# Editing a minibinder against a GntR-type protein

The target is an HTH gntR-type domain-containing protein from Bacillales.

Target sequence: MVQGLKFTQPLYQQIYDIIKKSILSGQLKPGEKVNVSHLAEKYNISRTPLREALRQLQIEGLLVQDQLGLSIVILDETDFKDLYETRIMLEPQIMGLVLKAITEEQLNCIEEILERAEDAFLEGNHLLLLEWNAKFHDRLLDASPNRRAVHLLKQVRSFLLLYRANILKNNEHNREILKEHSQILHALKARDEIAVYQSAANHLRNDLERGMNMICE

Starting minibinder: GKKLLTPAEYIEELRKFVKKNYEERRAELLKELKEAGPEDKEKVRAKIKRAKEIFDREMQILEDGKFSP

Predicted complex (target, then binder):
Amino acid sequence: MVQGLKFTQPLYQQIYDIIKKSILSGQLKPGEKVNVSHLAEKYNISRTPLREALRQLQIEGLLVQDQLGLSIVILDETDFKDLYETRIMLEPQIMGLVLKAITEEQLNCIEEILERAEDAFLEGNHLLLLEWNAKFHDRLLDASPNRRAVHLLKQVRSFLLLYRANILKNNEHNREILKEHSQILHALKARDEIAVYQSAANHLRNDLERGMNMICE
Amino acid sequence: GKKLLTPAEYIEELRKFVKKNYEERRAELLKELKEAGPEDKEKVRAKIKRAKEIFDREMQILEDGKFSP
Repeated sequence: MVQGLKFTQPLYQQIYDIIKKSILSGQLKPGEKVNVSHLAEKYNISRTPLREALRQLQIEGLLVQDQLGLSIVILDETDFKDLYETRIMLEPQIMGLVLKAITEEQLNCIEEILERAEDAFLEGNHLLLLEWNAKFHDRLLDASPNRRAVHLLKQVRSFLLLYRANILKNNEHNREILKEHSQILHALKARDEIAVYQSAANHLRNDLERGMNMICE
Repeated sequence: GKKLLTPAEYIEELRKFVKKNYEERRAELLKELKEAGPEDKEKVRAKIKRAKEIFDREMQILEDGKFSP
């Protein structure tokens, strides 16, 4: 029997995903020096694909090289502002592409995600609320036909996952975020290009302001 | 002004937030229980039990270090 080629994820890609998850979860701390031998031993992985995975993380900016070696990136208040301003420049425009491409099935899925987020909020289930809010954004971006823009924006959002705590400090912020998500969904359902741009931009500006106020306080 | 939180600092702040939110939620539900008519008391007790179950699960997830949004 002739078996078609199956393209499993390359080993270095699997290692990349493991290390990236460790960085985002905080198991590998910001500023921590990368020791290839230690990581290979810790995760029971080969050095060669590990070096390739680390190089990819460096290209993406999660690892930084200096004269003392390779280390996990440290982001600051300026980086937080810059990352959100990048989202504000791109995401509202991409929502116009989403509007044109999104199917009724995708809209129903996103509506269910928002309903689940609202239920989690009302029950005081804050970790589940965070998960549903993240899914809301992921599903909106996934509906865009511009796959290169989606890839870039997901990289920006990965940086922001390192430093999101300030968004969750009070229930009034969470209530505002859910209302803003609802406004985006309503604009999409109405197929209103201007409203979708304005609601997406407003949400991101409010997120930036909420995050900056927490940092500065 | 303060620095941005690292992932580890974020988890600790989230733990504090979850605990504070549960304490406030429980206090609200206990007031609701006192004010409820006899027919509604069992519904409110179910809400109190549900809130505790959610809190316990959230604290366990955060203690295990398994949370990744």

All structures and outcomes here are computed predictions, with no measured affinity behind them.

## The N-terminal loop and the two helices

The first variant combined Leu4His and Glu58His. Leu4, in the binder's N-terminal loop, lay against target Asp76, Glu77 and Ile215. Glu58, in helix 2, touched target Asn125 and Leu127 and hydrogen-bonded to the backbone of His126 and Leu127.

The variant was predicted to bind far less strongly than the starting design and was dropped. It could not be placed reliably on the target. Losing the glutamate's hydrogen bonds was a plausible cause, but either edit could have contributed.

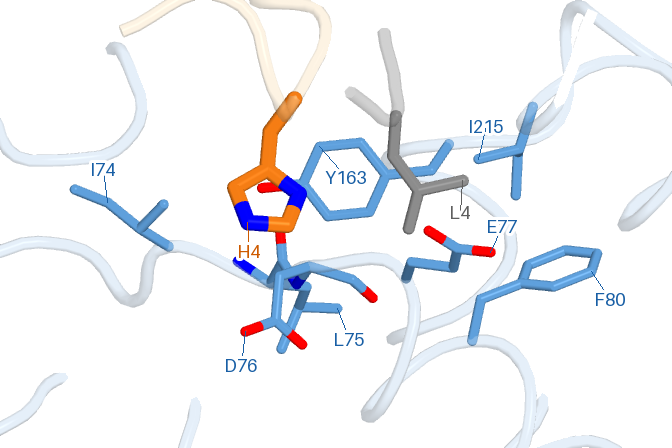
Leu4His laid onto the earlier pose, with the old side chain gray, the new one orange and target residues, including Asp76, Glu77 and Ile215, blue. These views use one predicted model apiece and draw its polar contacts as dashes; some don't hold up in repeat predictions, and the text doesn't count them.

Phe17Tyr added a hydroxyl to a helix 1 ring that rested on target His126, Lys169 and Asn170. Predicted binding was severely impaired, and Phe17 stayed. With no dependable model of the complex, there were no contacts to explain why so small an edit cost so much in this sequence.

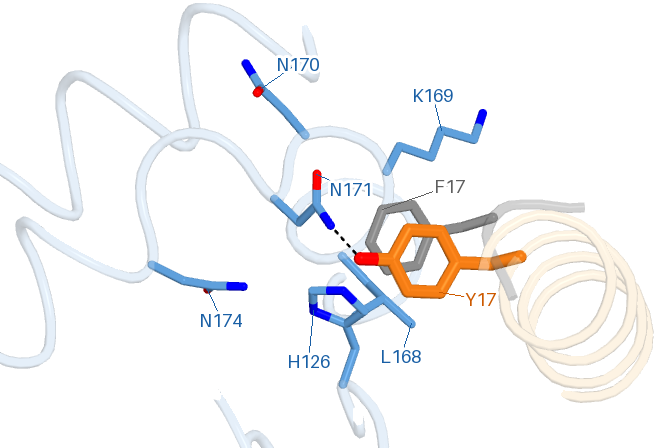
Phe17Tyr near target His126, Lys169, Asn170 and Asn171.

Val18Ile lengthened a helix 1 side chain that had no consistent contact with the target. The edit seemed to help predicted binding, making this the best design so far. Ile18 reached target His126 and Leu127, although binder Tyr10 lost touch with Leu168. The extra carbon probably bridged a small gap, burying more nonpolar surface while keeping valine's branched shape.

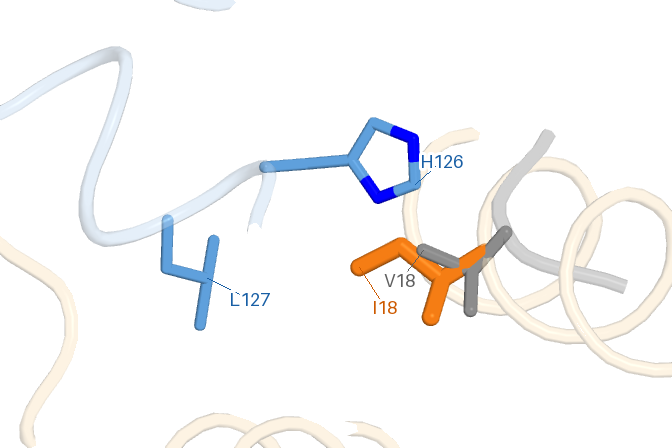
Val18Ile beside target His126 and Leu127.

## Side chains of the N-terminal loop

Leu4Arg put a positive charge where leucine touched target Asp76 and Ile215. The variant was predicted to bind less strongly than the best design so far and was discarded. Arg4 met target Ile74 and formed a salt bridge with Asp76, and binder Asn21 gained a hydrogen bond to His126. The Ile215 contact disappeared, however, and an exposed salt bridge, which competes with water, may have been poor compensation for that hydrophobic packing.

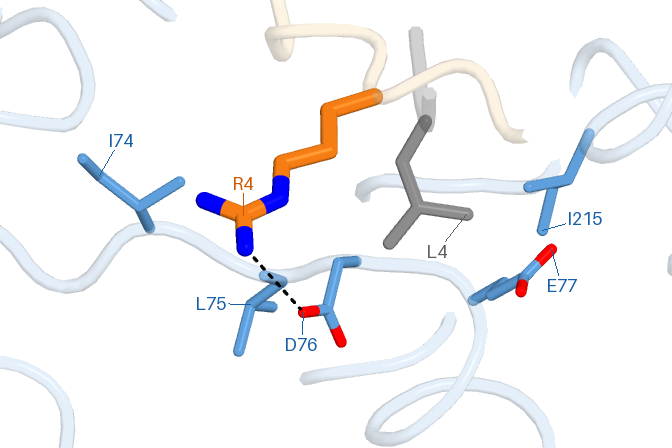
Leu4Arg among target Ile74, Asp76, Glu77 and Ile215.

Lys2Arg replaced a lysine that only grazed target Glu77, Ile215 and Cys216. Predicted binding was essentially unchanged, so Lys2 remained. Arg2 settled against all three and made a salt bridge with Glu77. Pinning down a flexible chain end may have cost about as much as these contacts returned.

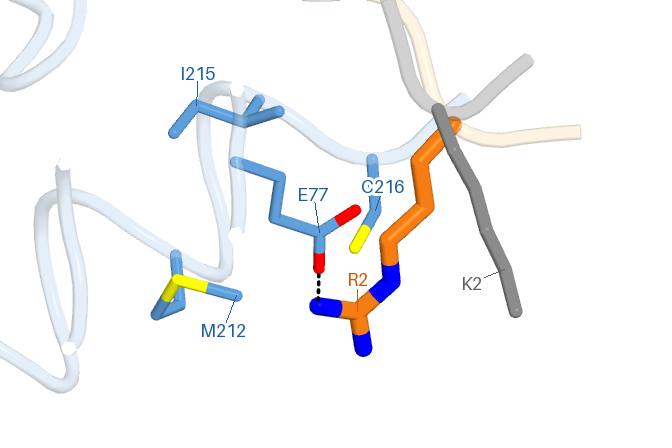
Lys2Arg near target Glu77, Ile215 and Cys216.

Leu5Phe enlarged a residue that brushed target Tyr163, Asn166 and Lys169. The edit looked neutral for predicted binding and was not kept. Phe5 lay against Asn166, a polar partner that probably offered the ring little hydrophobic burial.

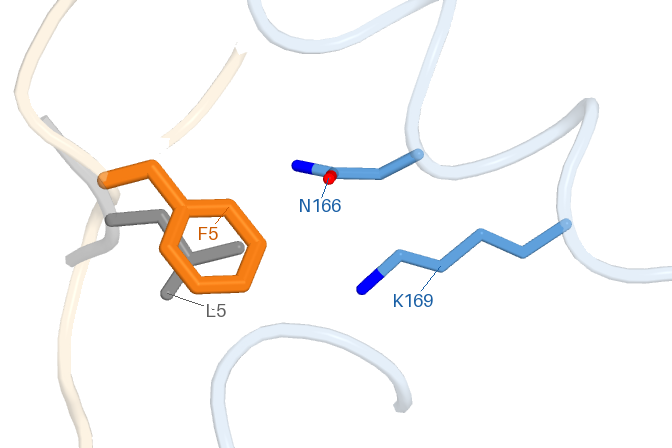
Leu5Phe beside target Asn166 and Lys169.

## Helix 2 and the terminal loops

Glu58Leu removed the binder carboxylate that nestled against target Asn125, His126 and Leu127 and hydrogen-bonded to the backbone of the last two. The variant was predicted to bind far less strongly than the best design so far and was rejected.

No reliable bound arrangement emerged. His126 and Leu127 begin a target helix, where free backbone NH groups favor an acceptor such as glutamate. Leucine cannot fill that role, and histidine would be a poor mimic, so this reading also fitted the first variant.

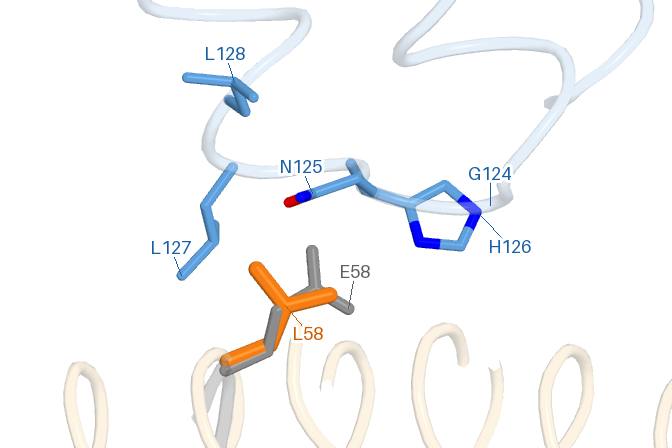
Glu58Leu laid onto the earlier pose near target Asn125, His126 and Leu127.

Lys3Asn and Arg50Ser came together. Lys3 skimmed target Ile215 and Cys216, while Arg50, in helix 2, formed a salt bridge with target Glu123. Predicted binding was impaired, and both edits were dropped. Neither new residue held a contact, though binder Asn21 gained a hydrogen bond to His126. The lost salt bridge was the likelier cause, but the edits were never tested separately.

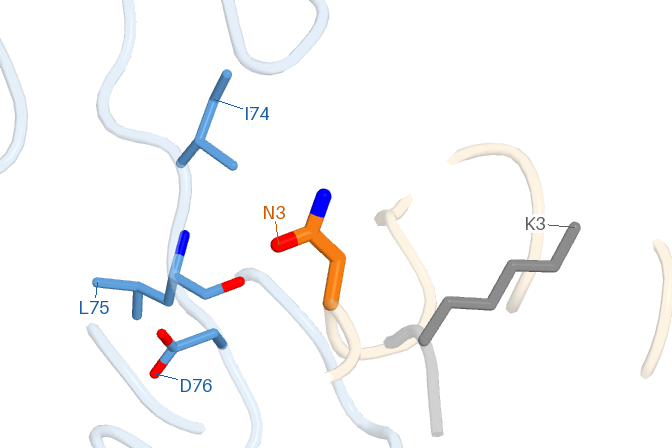
Lys3Asn near target Ile74, Leu75 and Asp76.

Pro69Phe changed the binder's last residue, which touched target Leu161. It seemed to make little difference to predicted binding, and Pro69 stayed. Phe69 lay against target Leu130 and Arg164 instead, while binder Phe17 lost contact with Lys169. The ring apparently traded one set of contacts for another of similar value.

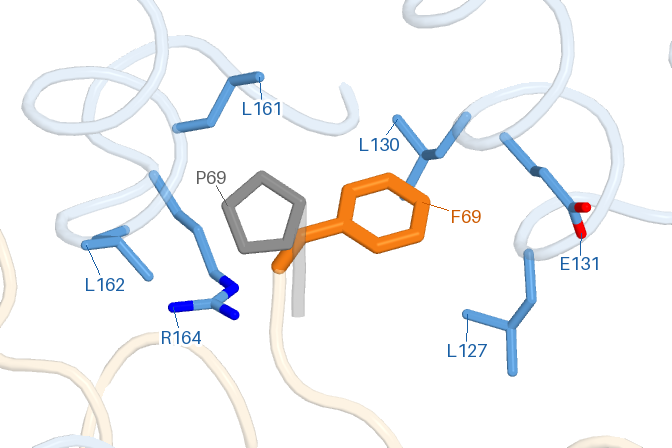
Pro69Phe among target Leu130, Leu161 and Arg164.

Leu5Ile was paired with Leu62Trp. Leu5 lightly touched target Tyr163, Asn166 and Lys169, and Leu62, in helix 2, rested on target Leu127. The variant was predicted to bind much less strongly than the best design so far and was set aside. Its placement on the target was uncertain. Tryptophan may have overcrowded the cluster around Leu127, although the new branching at position 5 could also have mattered.

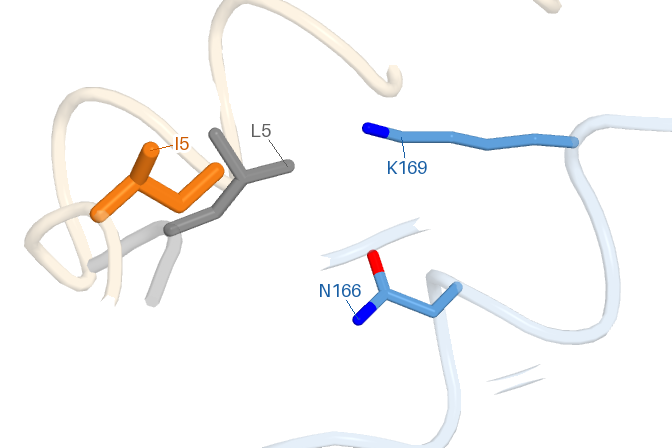
Leu5Ile near target Asn166 and Lys169.

Ser68Ile made a C-terminal loop residue hydrophobic where serine had just brushed target Leu24. Predicted binding improved, and the edit was carried forward. Ile68 lay against target Ser25. It may have added a little burial at the rim in this design, but so modest a contact explained the gain only weakly.

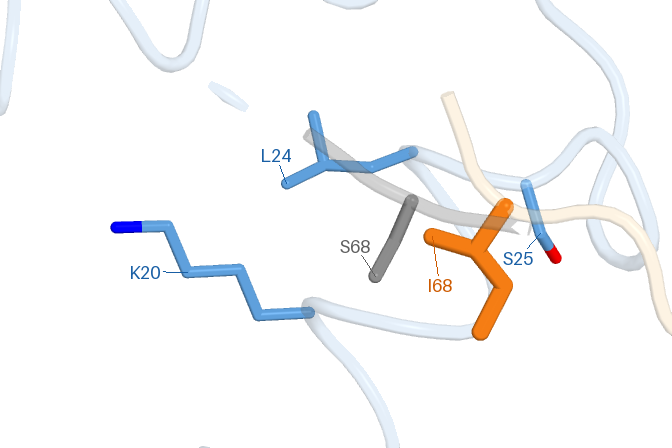
Ser68Ile near target Lys20, Leu24 and Ser25.

## Helix 1 and the rim

Glu13Arg and Asn21Ser both altered helix 1. Glu13 touched target Leu168, while Asn21 leaned on target His126 and hydrogen-bonded to Asn171. Together they seemed to help predicted binding, and both were kept.

Arg13 still touched Leu168, and Ser21 hydrogen-bonded to His126. Elsewhere in the binder, Arg25 reached target Glu123, while Lys2 lost Glu77 and Phe17 lost Lys169. The smaller serine may have let the helix settle closer, or the charge reversal may have helped; neither edit could be credited alone.

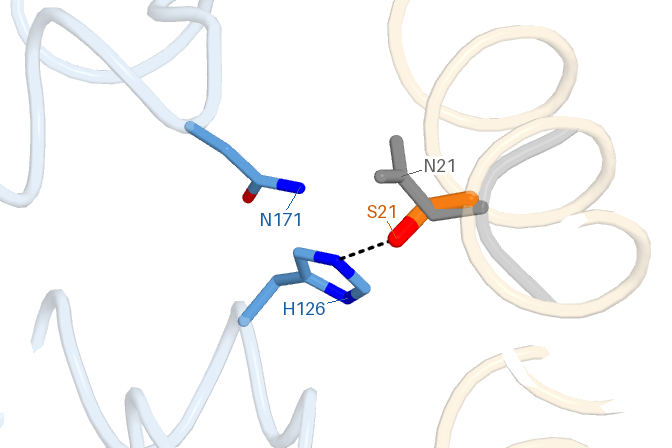
Asn21Ser beside target His126 and Asn171.

Thr6Gly removed the side chain just before helix 1, which by then had no lasting contact with the target. The variant was predicted to bind more strongly and became the best design so far.

Gly6 only grazed target Pro30, Leu162 and Ala165, but its neighbors gained contacts: Leu4 with target Asn166, Pro7 with Leu162 and Ala8 with Gly26. Farther away, binder Glu58 lost its hydrogen bond to His126, and Pro69 lost contact with Arg164. Glycine's small size and backbone freedom probably let the loop seat more closely.

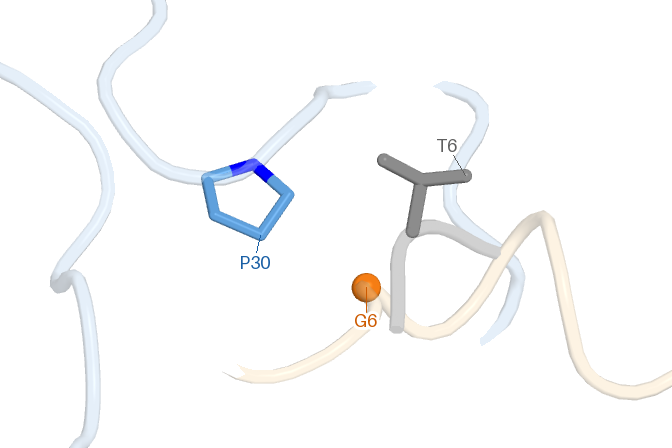
Thr6Gly near target Pro30.

Ile68Ser restored the original residue where isoleucine now barely reached target Arg164. Predicted binding was about the same, so Ile68 remained. Ser68 made no regular contact, while binder Pro7 gained target Ser25 and Pro69 regained Arg164. Isoleucine's earlier advantage apparently depended on the surrounding design.

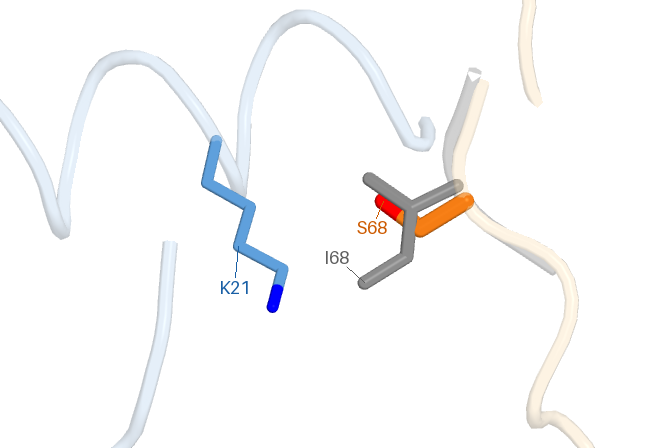
Ile68Ser near target Lys21.

Phe17Tyr was tried again, with the ring now resting on target His126, Leu168 and Asn170. This time the edit looked neutral for predicted binding, and it was not adopted.

Tyr17 kept His126 and Asn170, gave up Leu168, and hydrogen-bonded to target Asn171, including its backbone. Binder Glu58 regained its bond to His126, but Ser21 lost one it had by then formed with Asn171. Gains and losses seemed to cancel. The contrast with the earlier attempt suggested that an edit's effect can depend heavily on the rest of the sequence.

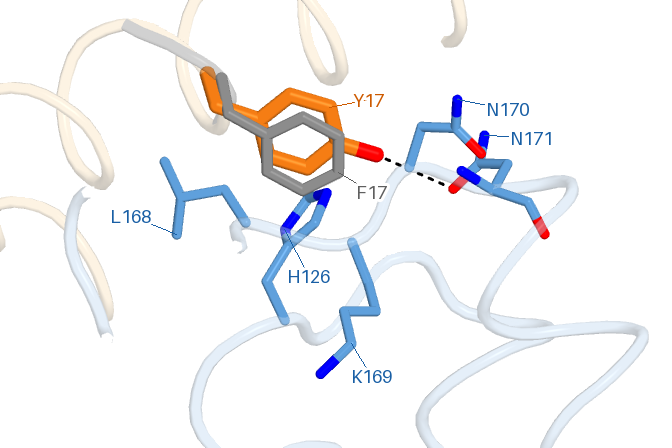
Phe17Tyr among target His126, Leu168, Asn170 and Asn171.

## The whole interface

The best design carried Thr6Gly, Glu13Arg, Val18Ile, Asn21Ser and Ser68Ile. It was predicted to bind far more strongly than the starting design, with a confidently modelled interface.

Final sequence: GKKLLGPAEYIERLRKFIKKSYEERRAELLKELKEAGPEDKEKVRAKIKRAKEIFDREMQILEDGKFIP

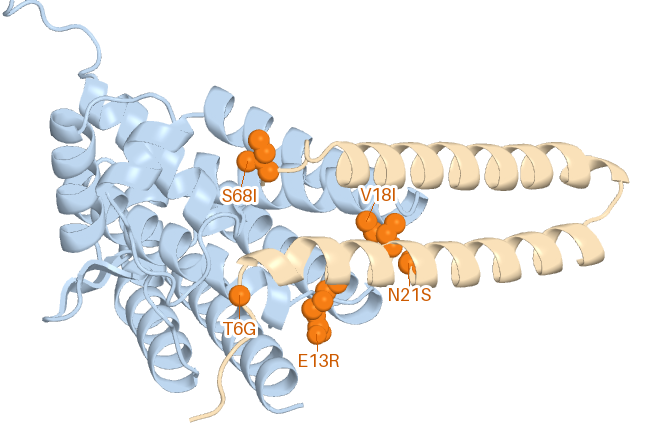
The final complex, with the target pale blue, the binder pale orange and side chains that differ from the start as orange spheres.

The predictions favored a binder built around target His126 and Leu127. Binder Leu14, Ile18, Ile61, Leu62 and Phe67 surrounded Leu127 with nonpolar side chains, Phe17 covered His126, and Glu58 supplied an acidic partner for the backbone at the start of that helix. Beside this core, the models supported a small hydrogen-bonding residue at position 21 and positive ones at 13 and 50, with Arg50 facing target Glu123, although these were only tested in paired edits.

In the binder's N-terminal loop, the predictions favored leucine at position 4, against target Ile215, and glycine at 6, with Pro7 and Ala8 seated near target Gly26. Larger side chains at 2, 5 and 69 brought no predicted gain, and isoleucine at 68 helped only in context. The models argued against replacing Glu58, trading Leu4's packing for a salt bridge, adding a hydroxyl at 17 and, less certainly, crowding Leu127 with tryptophan.